Substitutions in a minibinder designed against a Photobacterium oxidoreductase

Target sequence: MLLSFPAKAFTPTLHLIGYNAEGKSVDIQLERDRLESLPQSELTTHLPWFEGPSTFTGVRLKTLLEHFSLVHPRIKLSALNNYATDMTLDYIKQYDPLIALKQNGHYLKVRDYGPYWIVISIDEHPETAEMKHLAKMVWQLSRIETY

Starting binder sequence: MSEPEQLAALIAAYLRQRQRIDDLAVALMGPEMAEADDADLDPNDPDARLIKQLRRDLNGAFFRELAYLAENN

Here is the predicted structure of the unmutated complex.
């Protein structure tokens, strides 16, 4: 497929899959620049991986789904390492997860948790500190599939 | 073991294994390249490929264990 390698850093894309409200297929590889063209939100919270709070910047999952008119009630989230979990639209409405691109003003590194990380505010929703919710805060998110 | 104790143990194990991978990266590629983000590593360097795969595997293992513990509490 590729005839040459880029001379600069290559940030993985985010694969968005589903069907829109008109029944048309959505199958898009979203570049980080494309995600940054969408409305950005901030989320400040403590997480159990860190000692102090962090401020994350990115796109609310709800905003992304609305932008592409993805209305199906189930959302599968997959990481680069093939770990996968699910959310419903009701869960997303309740907890308002962020697709984080930055932590404390810096782009998330692939070697750490990036380039995309699903974050929920534990400070706003203390019950989300439980492991069943933490398991939905997918590191190195690579795919979002609605169905 | 309580859920907070299980989570703390899992995070501690993750951080230990993360450190072991970082130490291996220093040994294989030197400290300068071992500090680079995975996206910036040479894709044709087999040491870089190994380190990237080990980090991805560790992150996957962390989440699979987290999900397992969540189902059994």
């Amino acid at each position: 497929m590729l005839l040459s390698f880029p001379a600069k850093a290559f940030t993985p894309t985010l694969h968005l899959i589903g069907y829109n409200a008109e029944g048309k297929s959505v199958d898009i590889q979203l570049e980080r620049d494309r995600l940054e063209s969408l409305p950005q939100s901030e989320l400040t919270t403590h997480l159990p991986w860190f000692e102090g709070p962090s401020t994350f910047t990115g796109v609310r999952l709800k905003t992304l789904l609305e932008h592409f008119s993805l209305v199906h009630p189930r959302i599968k989230l997959s990481a680069l390492n093939n770990y996968a979990t699910d959310m419903t639209l009701d869960y997303i409405k309740q907890y308002d997860p962020l697709i984080a691109l930055k932590q404390n003003g810096h782009y998330l590194k692939v070697r750490d948790y990036g380039p995309y990380w699903i974050v929920i505010s534990i400070d706003e929703h203390p019950e989300t500190a439980e492991m069943k919710h933490l398991a939905k805060m997918v590191w190195q998110l690579s795919r979002i599939e609605t169905y | 073991m309580s859920e907070p104790e299980q989570l703390a143990a899992l995070i501690a194990a993750y951080l230990r294994q993360r450190q072991r991978i970082d130490d291996l990266a220093v040994a294989l590629m030197g400290p300068e390249m071992a500090e680079a983000d995975d996206a910036d590593l040479d894709p044709n360097d087999p040491d870089a490929r190994l380190i990237k795969q080990l980090r991805r595997d560790l992150n996957g293992a962390f989440f699979r264990e987290l999900a397992y513990l969540a189902e059994n509490n």

All structures described here are computer models of the binder with its target, and the binding outcomes are predictions drawn from them, not measurements.

Variant 1. Asp37Asn+Phe62Tyr is compared with the starting binder, the initial reference. Binder loop residue Asp37 hydrogen-bonds to the backbone of target Val110 and Arg111, while Phe62, in binder helix 3, rests against target Trp49 and Trp139. The pair is predicted to destabilize the complex greatly and is discarded. Tyr62 adds a hydrogen bond to Trp49, but Asn37 only contacts target Lys109, and binder Glu35 and Ala36 lose their backbone bonds to Arg111. A carboxylate probably accepts bonds from this backbone better than an amide does, although Tyr62 may share the blame.

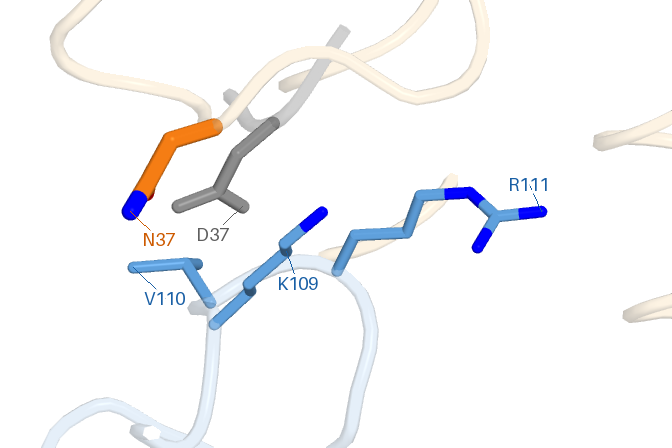
Asp37Asn beside target Lys109, Val110 and Arg111, with the old side chain in gray, the new one in orange and target residues in blue. Here and below, any dashes link polar atoms that lie close in one sampled model; the discussion ignores those that don't recur across predictions.

Variant 2. Ile11Ala+Ala67His changes a helix 1 residue lying against target Pro48 and a helix 3 residue that grazes target Tyr83 and Ala135. Predicted affinity is about the same, and the reference stands. Ala11 gives up Pro48 and only brushes target Trp49, while His67 remains as loosely engaged as the alanine. The Pro48 contact from position 11 appears dispensable.

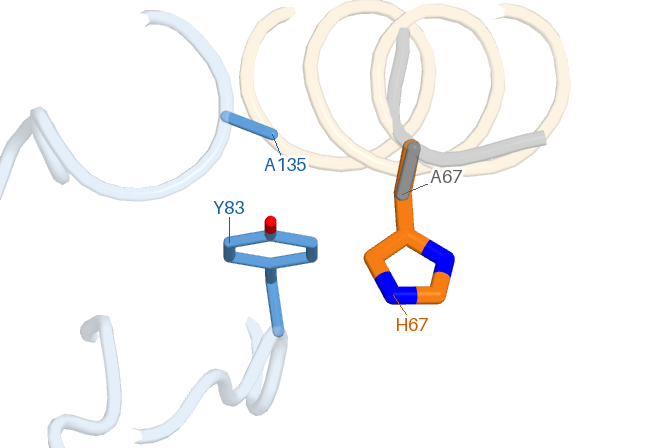
Ala67His near target Tyr83 and Ala135.

Variant 3. Glu3Asp+Tyr14Leu alters helix 1, where Glu3 hydrogen-bonds to the backbone of target Met131 and Tyr14 leans on target Trp139. The prediction shows no real change, and neither substitution is kept. The shorter Asp3 still touches Met131 but loses the bond. Leu14 retains the Trp139 contact, suggesting that an aliphatic side chain can serve here, and binder Arg18 gains contacts with target Asp112 and Tyr113.

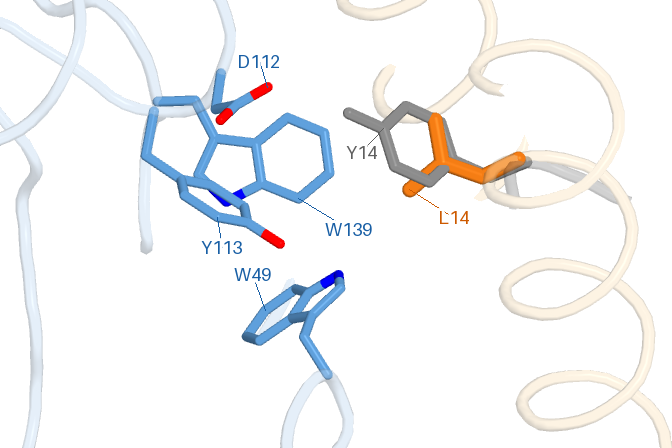
Tyr14Leu with target Trp49, Asp112, Tyr113 and Trp139.

Variant 4. Leu7Lys+Arg64Gln replaces a helix 1 leucine set among target Pro48, Met131 and Leu134, and a helix 3 arginine that skims target Tyr83. The variant is predicted to bind about as tightly as the reference, which is retained. Lys7 leaves Pro48 but keeps the other contacts and hydrogen-bonds to the backbone of target Ala129. Its flexible hydrocarbon stem can plausibly stand in for leucine. Gln64 stays peripheral.

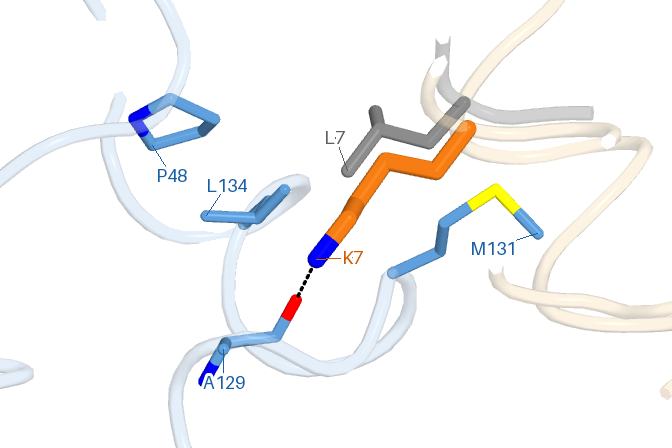
Leu7Lys with target Pro48, Ala129, Met131 and Leu134.

Variant 5. Phe63Leu+Ala70Thr falls in helix 3. Phe63 nestles among target Tyr83, Ala135, Met137, Val138 and Trp139, and Ala70 faces target Met131 and Lys132. The pair is expected to reduce affinity and is dropped. Thr70 keeps the alanine's contacts, whereas Leu63 reaches only Tyr83 and Trp139. Incomplete filling of this hydrophobic pocket is the likelier cause, though β-branched threonine is also a poorer helix former.

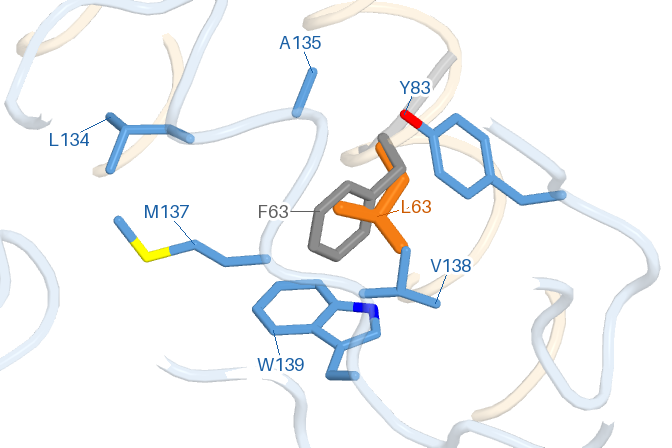
Phe63Leu among target Tyr83, Leu134, Ala135, Met137, Val138 and Trp139.

Variant 6. In Ala39Ile+Asn72Gln, the original loop alanine forms a backbone-to-backbone hydrogen bond with target Phe10, and Asn72, at the end of helix 3, has no consistent target contact. This variant comes out ahead in the prediction and becomes the reference. Ile39 trades the Phe10 bond for contact with target Val110, while Gln72 remains unengaged. The added nonpolar contact may outweigh the lost bonds, which include that from binder Ala36 to target Arg111, but neither substitution is tested alone.

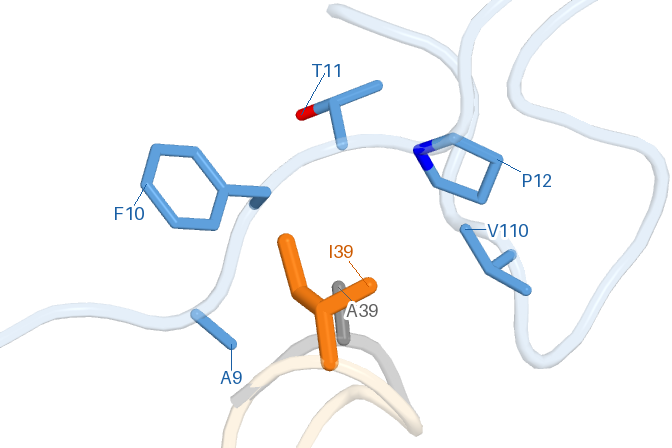
Ala39Ile with target Ala9, Phe10, Thr11, Pro12 and Val110.

Variant 7. Arg18Phe+Ala70Met replaces a helix 1 arginine that forms a salt bridge with target Asp112 and a hydrogen bond with Tyr113, along with the alanine facing target Met131 and Lys132. Predicted affinity is lower, so the reference is unchanged. Phe18 lies against target Arg111 but can make neither polar interaction. Met70 additionally reaches target Ala135. Losing the charge pair is a plausible cost, although a larger residue at position 70 may also fit poorly.

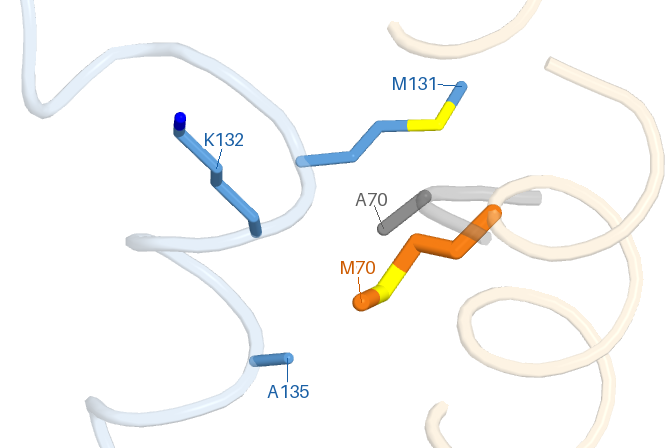
Ala70Met with target Met131, Lys132 and Ala135.

Variant 8. Glu35Trp+Asp37Tyr alters the end of helix 2 and the following loop, where the Glu35 backbone bonds to target Arg111 and Asp37 bonds to the backbone of target Val110 and Arg111. The variant is predicted to bind more weakly and is set aside. Trp35 rests on Arg111 and Tyr37 on target Lys109, but those hydrogen bonds disappear, as does a salt bridge from binder Asp22 to Arg111. Aromatic contact seems a poor replacement for this polar network.

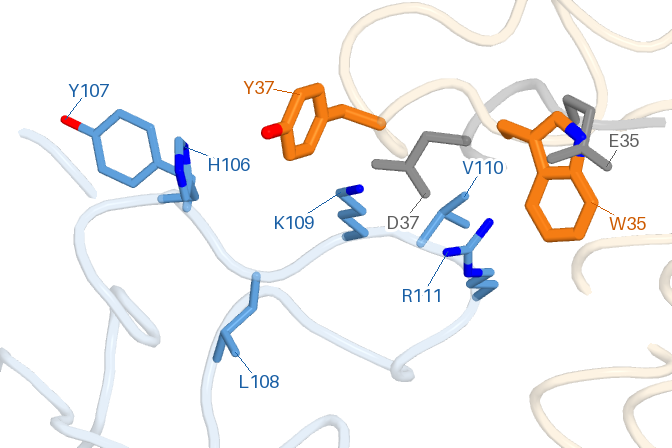
Glu35Trp+Asp37Tyr beside target His106, Tyr107, Leu108, Lys109, Val110 and Arg111.

Variant 9. Leu7Phe+Tyr14Phe changes the helix 1 residues that meet target Pro48, Met131 and Leu134 (Leu7) and target Trp139 (Tyr14). It comes out far behind in the prediction and is not carried forward. Both phenylalanines keep their predecessors' partners, while binder Ile11 loses target Pro48 and binder Asn59 loses its bond to the backbone of target Asp112. These changes do not explain so large a drop. Since leucine is tolerated at position 14 without a hydroxyl, crowding by the rigid Phe7 ring is one possibility.

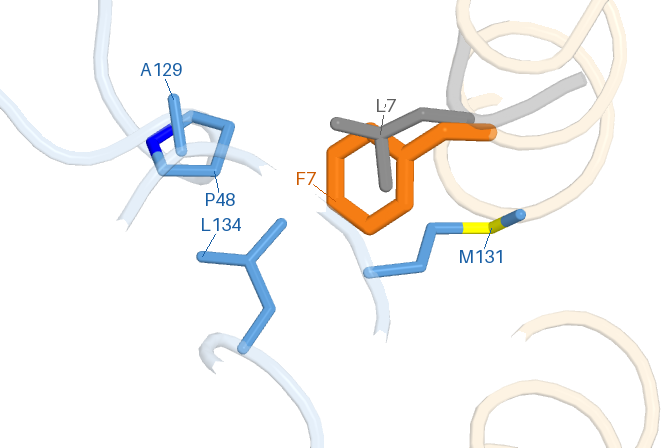
Leu7Phe with target Pro48, Ala129, Met131 and Leu134.

Variant 10. Ala34Ser+Asp38His involves a helix 2 residue whose backbone bonds to target Arg111 and a loop aspartate lying along target Val110 and Arg111. The substitutions are predicted to destabilize the complex, and the reference stays. Ser34 preserves the backbone bond, but His38 loses contact with Arg111. Removing a negative charge beside that arginine may account for the loss.

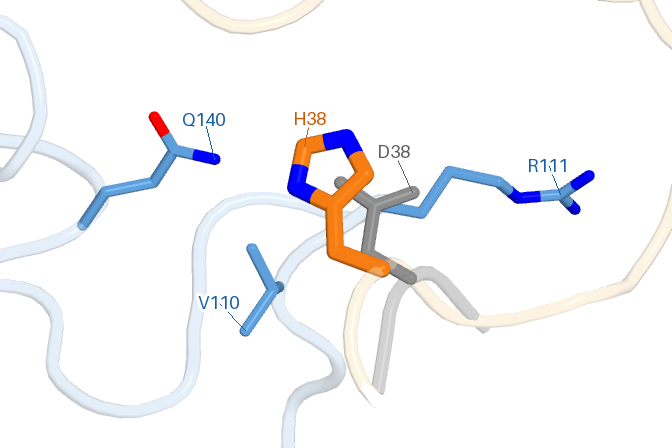
Asp38His with target Val110, Arg111 and Gln140.

Variant 11. Leu15Lys+Ala67Leu changes a helix 1 leucine with no lasting target contact and the helix 3 alanine that grazes target Tyr83 and Ala135. The pair is expected to enhance affinity and is adopted as the reference. Lys15 donates a hydrogen bond to the backbone of target Trp49, and Leu67 settles against Ala135. Both positions now engage the target, one through a long polar side chain and one through added nonpolar surface, and either could supply the gain.

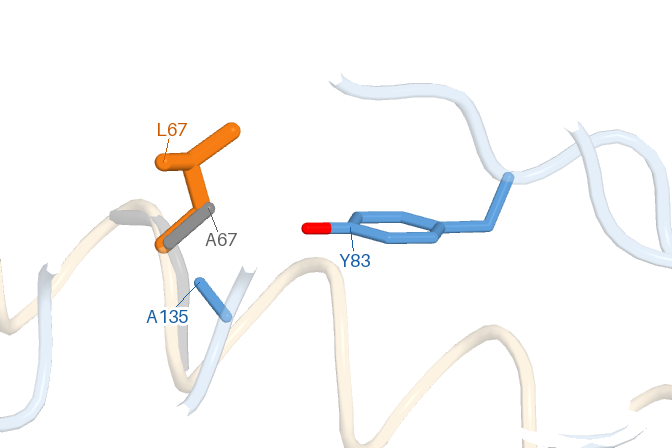
Ala67Leu near target Tyr83 and Ala135.

Variant 12. Asp38Asn+Leu66His alters the aspartate beside target Val110 and Arg111, and a helix 3 leucine seated against target Met131, Leu134 and Ala135. Predicted affinity is much lower, and both substitutions are discarded. Each new residue keeps the same neighbors, and His66 even hydrogen-bonds to the Met131 backbone. The likely costs are a polar ring on a hydrophobic patch and, again, a missing negative charge near Arg111.

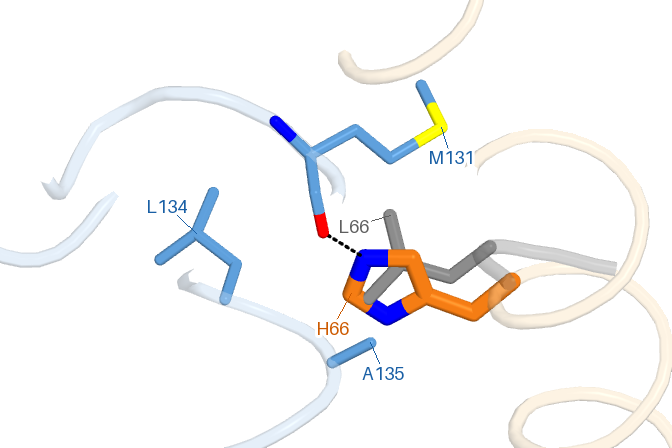
Leu66His with target Met131, Leu134 and Ala135.

Variant 13. Asp37Phe+Phe62Tyr changes the aspartate bonded to the backbone of target Val110 and Arg111, and the ring lying against target Trp49 and Trp139. The variant is predicted to bind more weakly, leaving the reference in place. Phe37 loses the backbone bonds and only brushes Arg111, while Tyr62 again hydrogen-bonds to Trp49. A loosened binder loop is the probable cause. Tyr62 appears only alongside the loss of Asp37, so its own effect is unresolved.

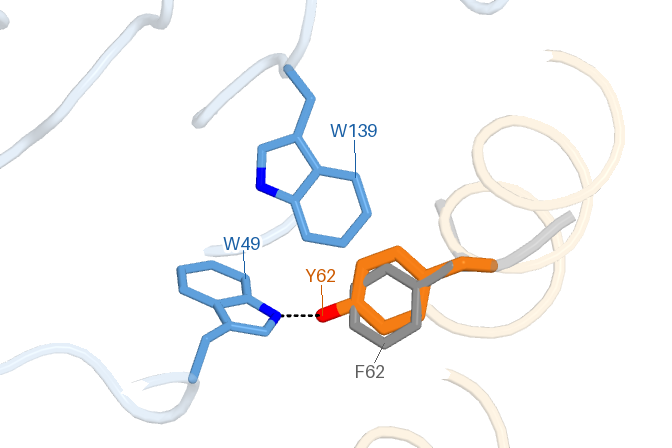
Phe62Tyr with target Trp49 and Trp139.

Variant 14. Phe62Arg+Leu67Phe replaces helix 3 residues that contact target Trp49 and Trp139 (Phe62) and target Ala135 (Leu67). A large loss of affinity is predicted, and the pair is dropped. Arg62 keeps Trp139 but loses Trp49, Phe67 makes only glancing contacts, and binder Tyr14 parts from Trp139. A charged side chain probably suits the tryptophan surface poorly, and phenylalanine seems to fit against Ala135 less well than leucine.

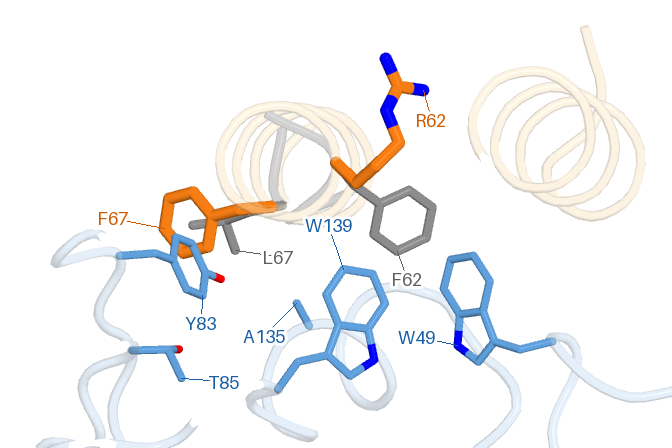
Phe62Arg+Leu67Phe with target Trp49, Tyr83, Thr85, Ala135 and Trp139.

Variant 15. Ala36Lys+Arg64Asp changes a loop residue whose backbone bonds to target Arg111 and the arginine that skims target Asn81 and Tyr83. Predicted affinity is essentially unchanged, and the reference is kept. Lys36 preserves the bond, which needs no particular side chain, and Asp64 remains marginal. Tolerance of a charge reversal suggests that position 64 contributes little.

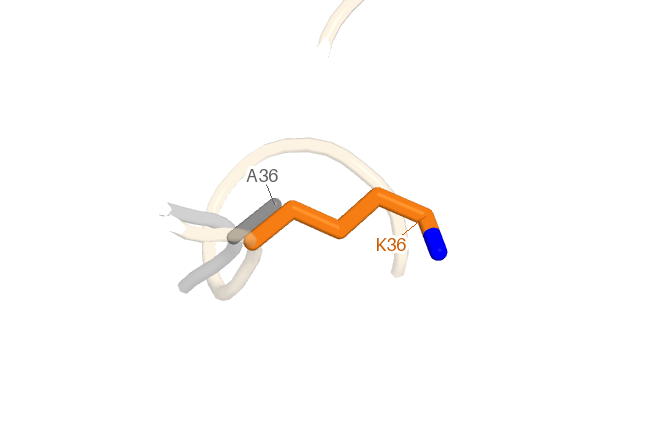
Ala36Lys, with no target residue close enough to be drawn.

Variant 16. Asp37Glu+Arg55Lys preserves both charges. Asp37 bonds to the backbone of target Val110 and Arg111, and Arg55, in helix 3, lies against Arg111 despite their like charges. The variant falls behind in the prediction and is not retained. Lys55 gains a salt bridge to target Asp112, and binder Asp38 gains one to Arg111, but Glu37 loses the backbone bonds and only grazes target Lys109. Position 37 therefore seems to need aspartate's short reach as well as its charge.

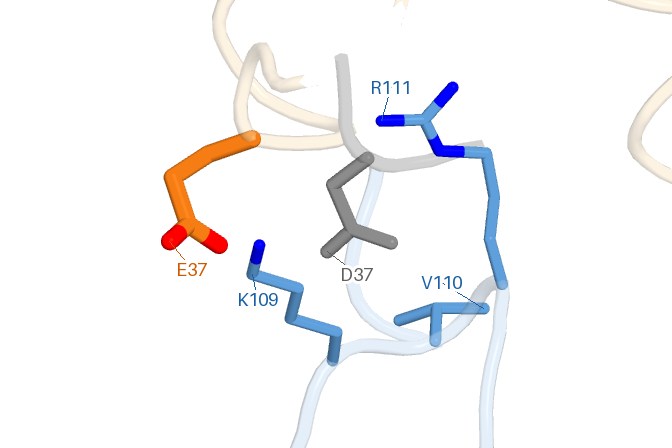
Asp37Glu with target Lys109, Val110 and Arg111.

Variant 17. Phe63Leu+Leu66Ser shrinks the residue in the pocket of target Tyr83, Ala135, Met137, Val138 and Trp139, and the residue covering target Met131, Leu134 and Ala135. The pair is predicted to destabilize the complex severely, and the reference holds. Leu63 again reaches only Tyr83 and Trp139, and Ser66 scarcely meets the target. The drop exceeds that in variant 5, consistent with an added cost from losing Leu66, although the references differ.

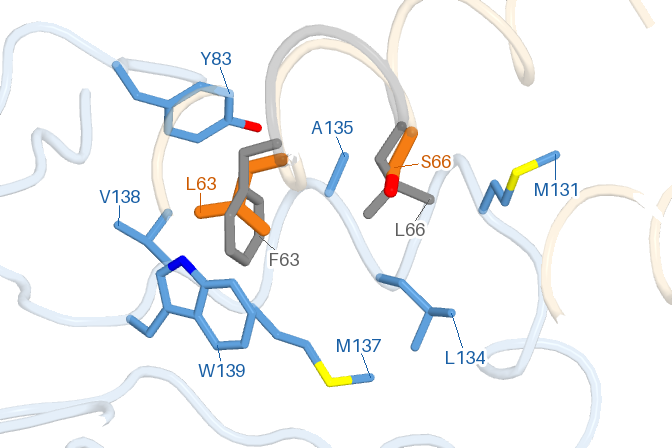
Phe63Leu+Leu66Ser with target Tyr83, Met131, Leu134, Ala135, Met137, Val138 and Trp139.

The best design overall is variant 11, which carries Leu15Lys+Ala39Ile+Ala67Leu+Asn72Gln and is predicted to bind far more tightly than the starting binder.

Final binder sequence: MSEPEQLAALIAAYKRQRQRIDDLAVALMGPEMAEADDIDLDPNDPDARLIKQLRRDLNGAFFRELLYLAEQN

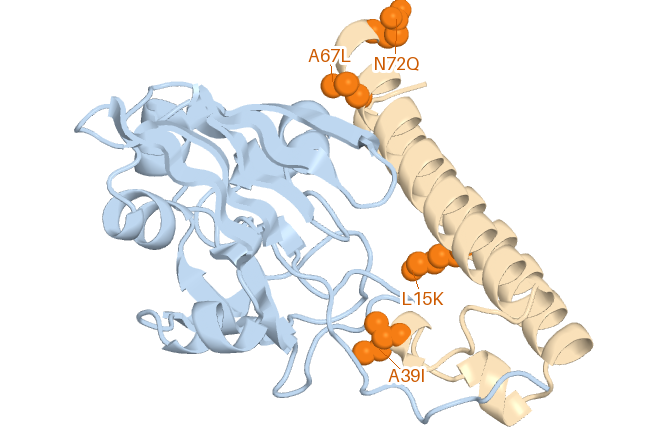
The final complex, with the target in pale blue, the binder in pale orange and side chains that differ from the start as orange spheres.

Because all substitutions come in pairs, the preferences of individual positions are inferred. The predictions favor a hydrophobic face on binder helix 3, with Phe62 against target Trp49 and Trp139, Phe63 filling the pocket around target Tyr83 and Trp139, and Leu66 covering target Met131, Leu134 and Ala135. Variants with arginine at 62, leucine at 63, a polar residue at 66 or a larger residue than alanine at 70 all fare worse in the models.

The target loop from Lys109 to Asp112 calls for polar partners. The predictions favor binder Asp37 bonded to its backbone, Asp38 beside Arg111, and Arg18 paired with Asp112. Every replacement of Asp37, even by asparagine or glutamate, accompanies weaker predicted binding, and new bonds elsewhere do not rescue those variants.

The predicted gains come with extra contacts around these anchors: binder Ile39 against target Val110, Leu67 against target Ala135, and Lys15 reaching the backbone of target Trp49. Binder positions 3, 11, 36 and 64 tolerate the changes tried, as do position 7 with lysine and position 14 with leucine. The models argue against pairing phenylalanines at 7 and 14, and against trading the loop's aspartates for aromatic bulk.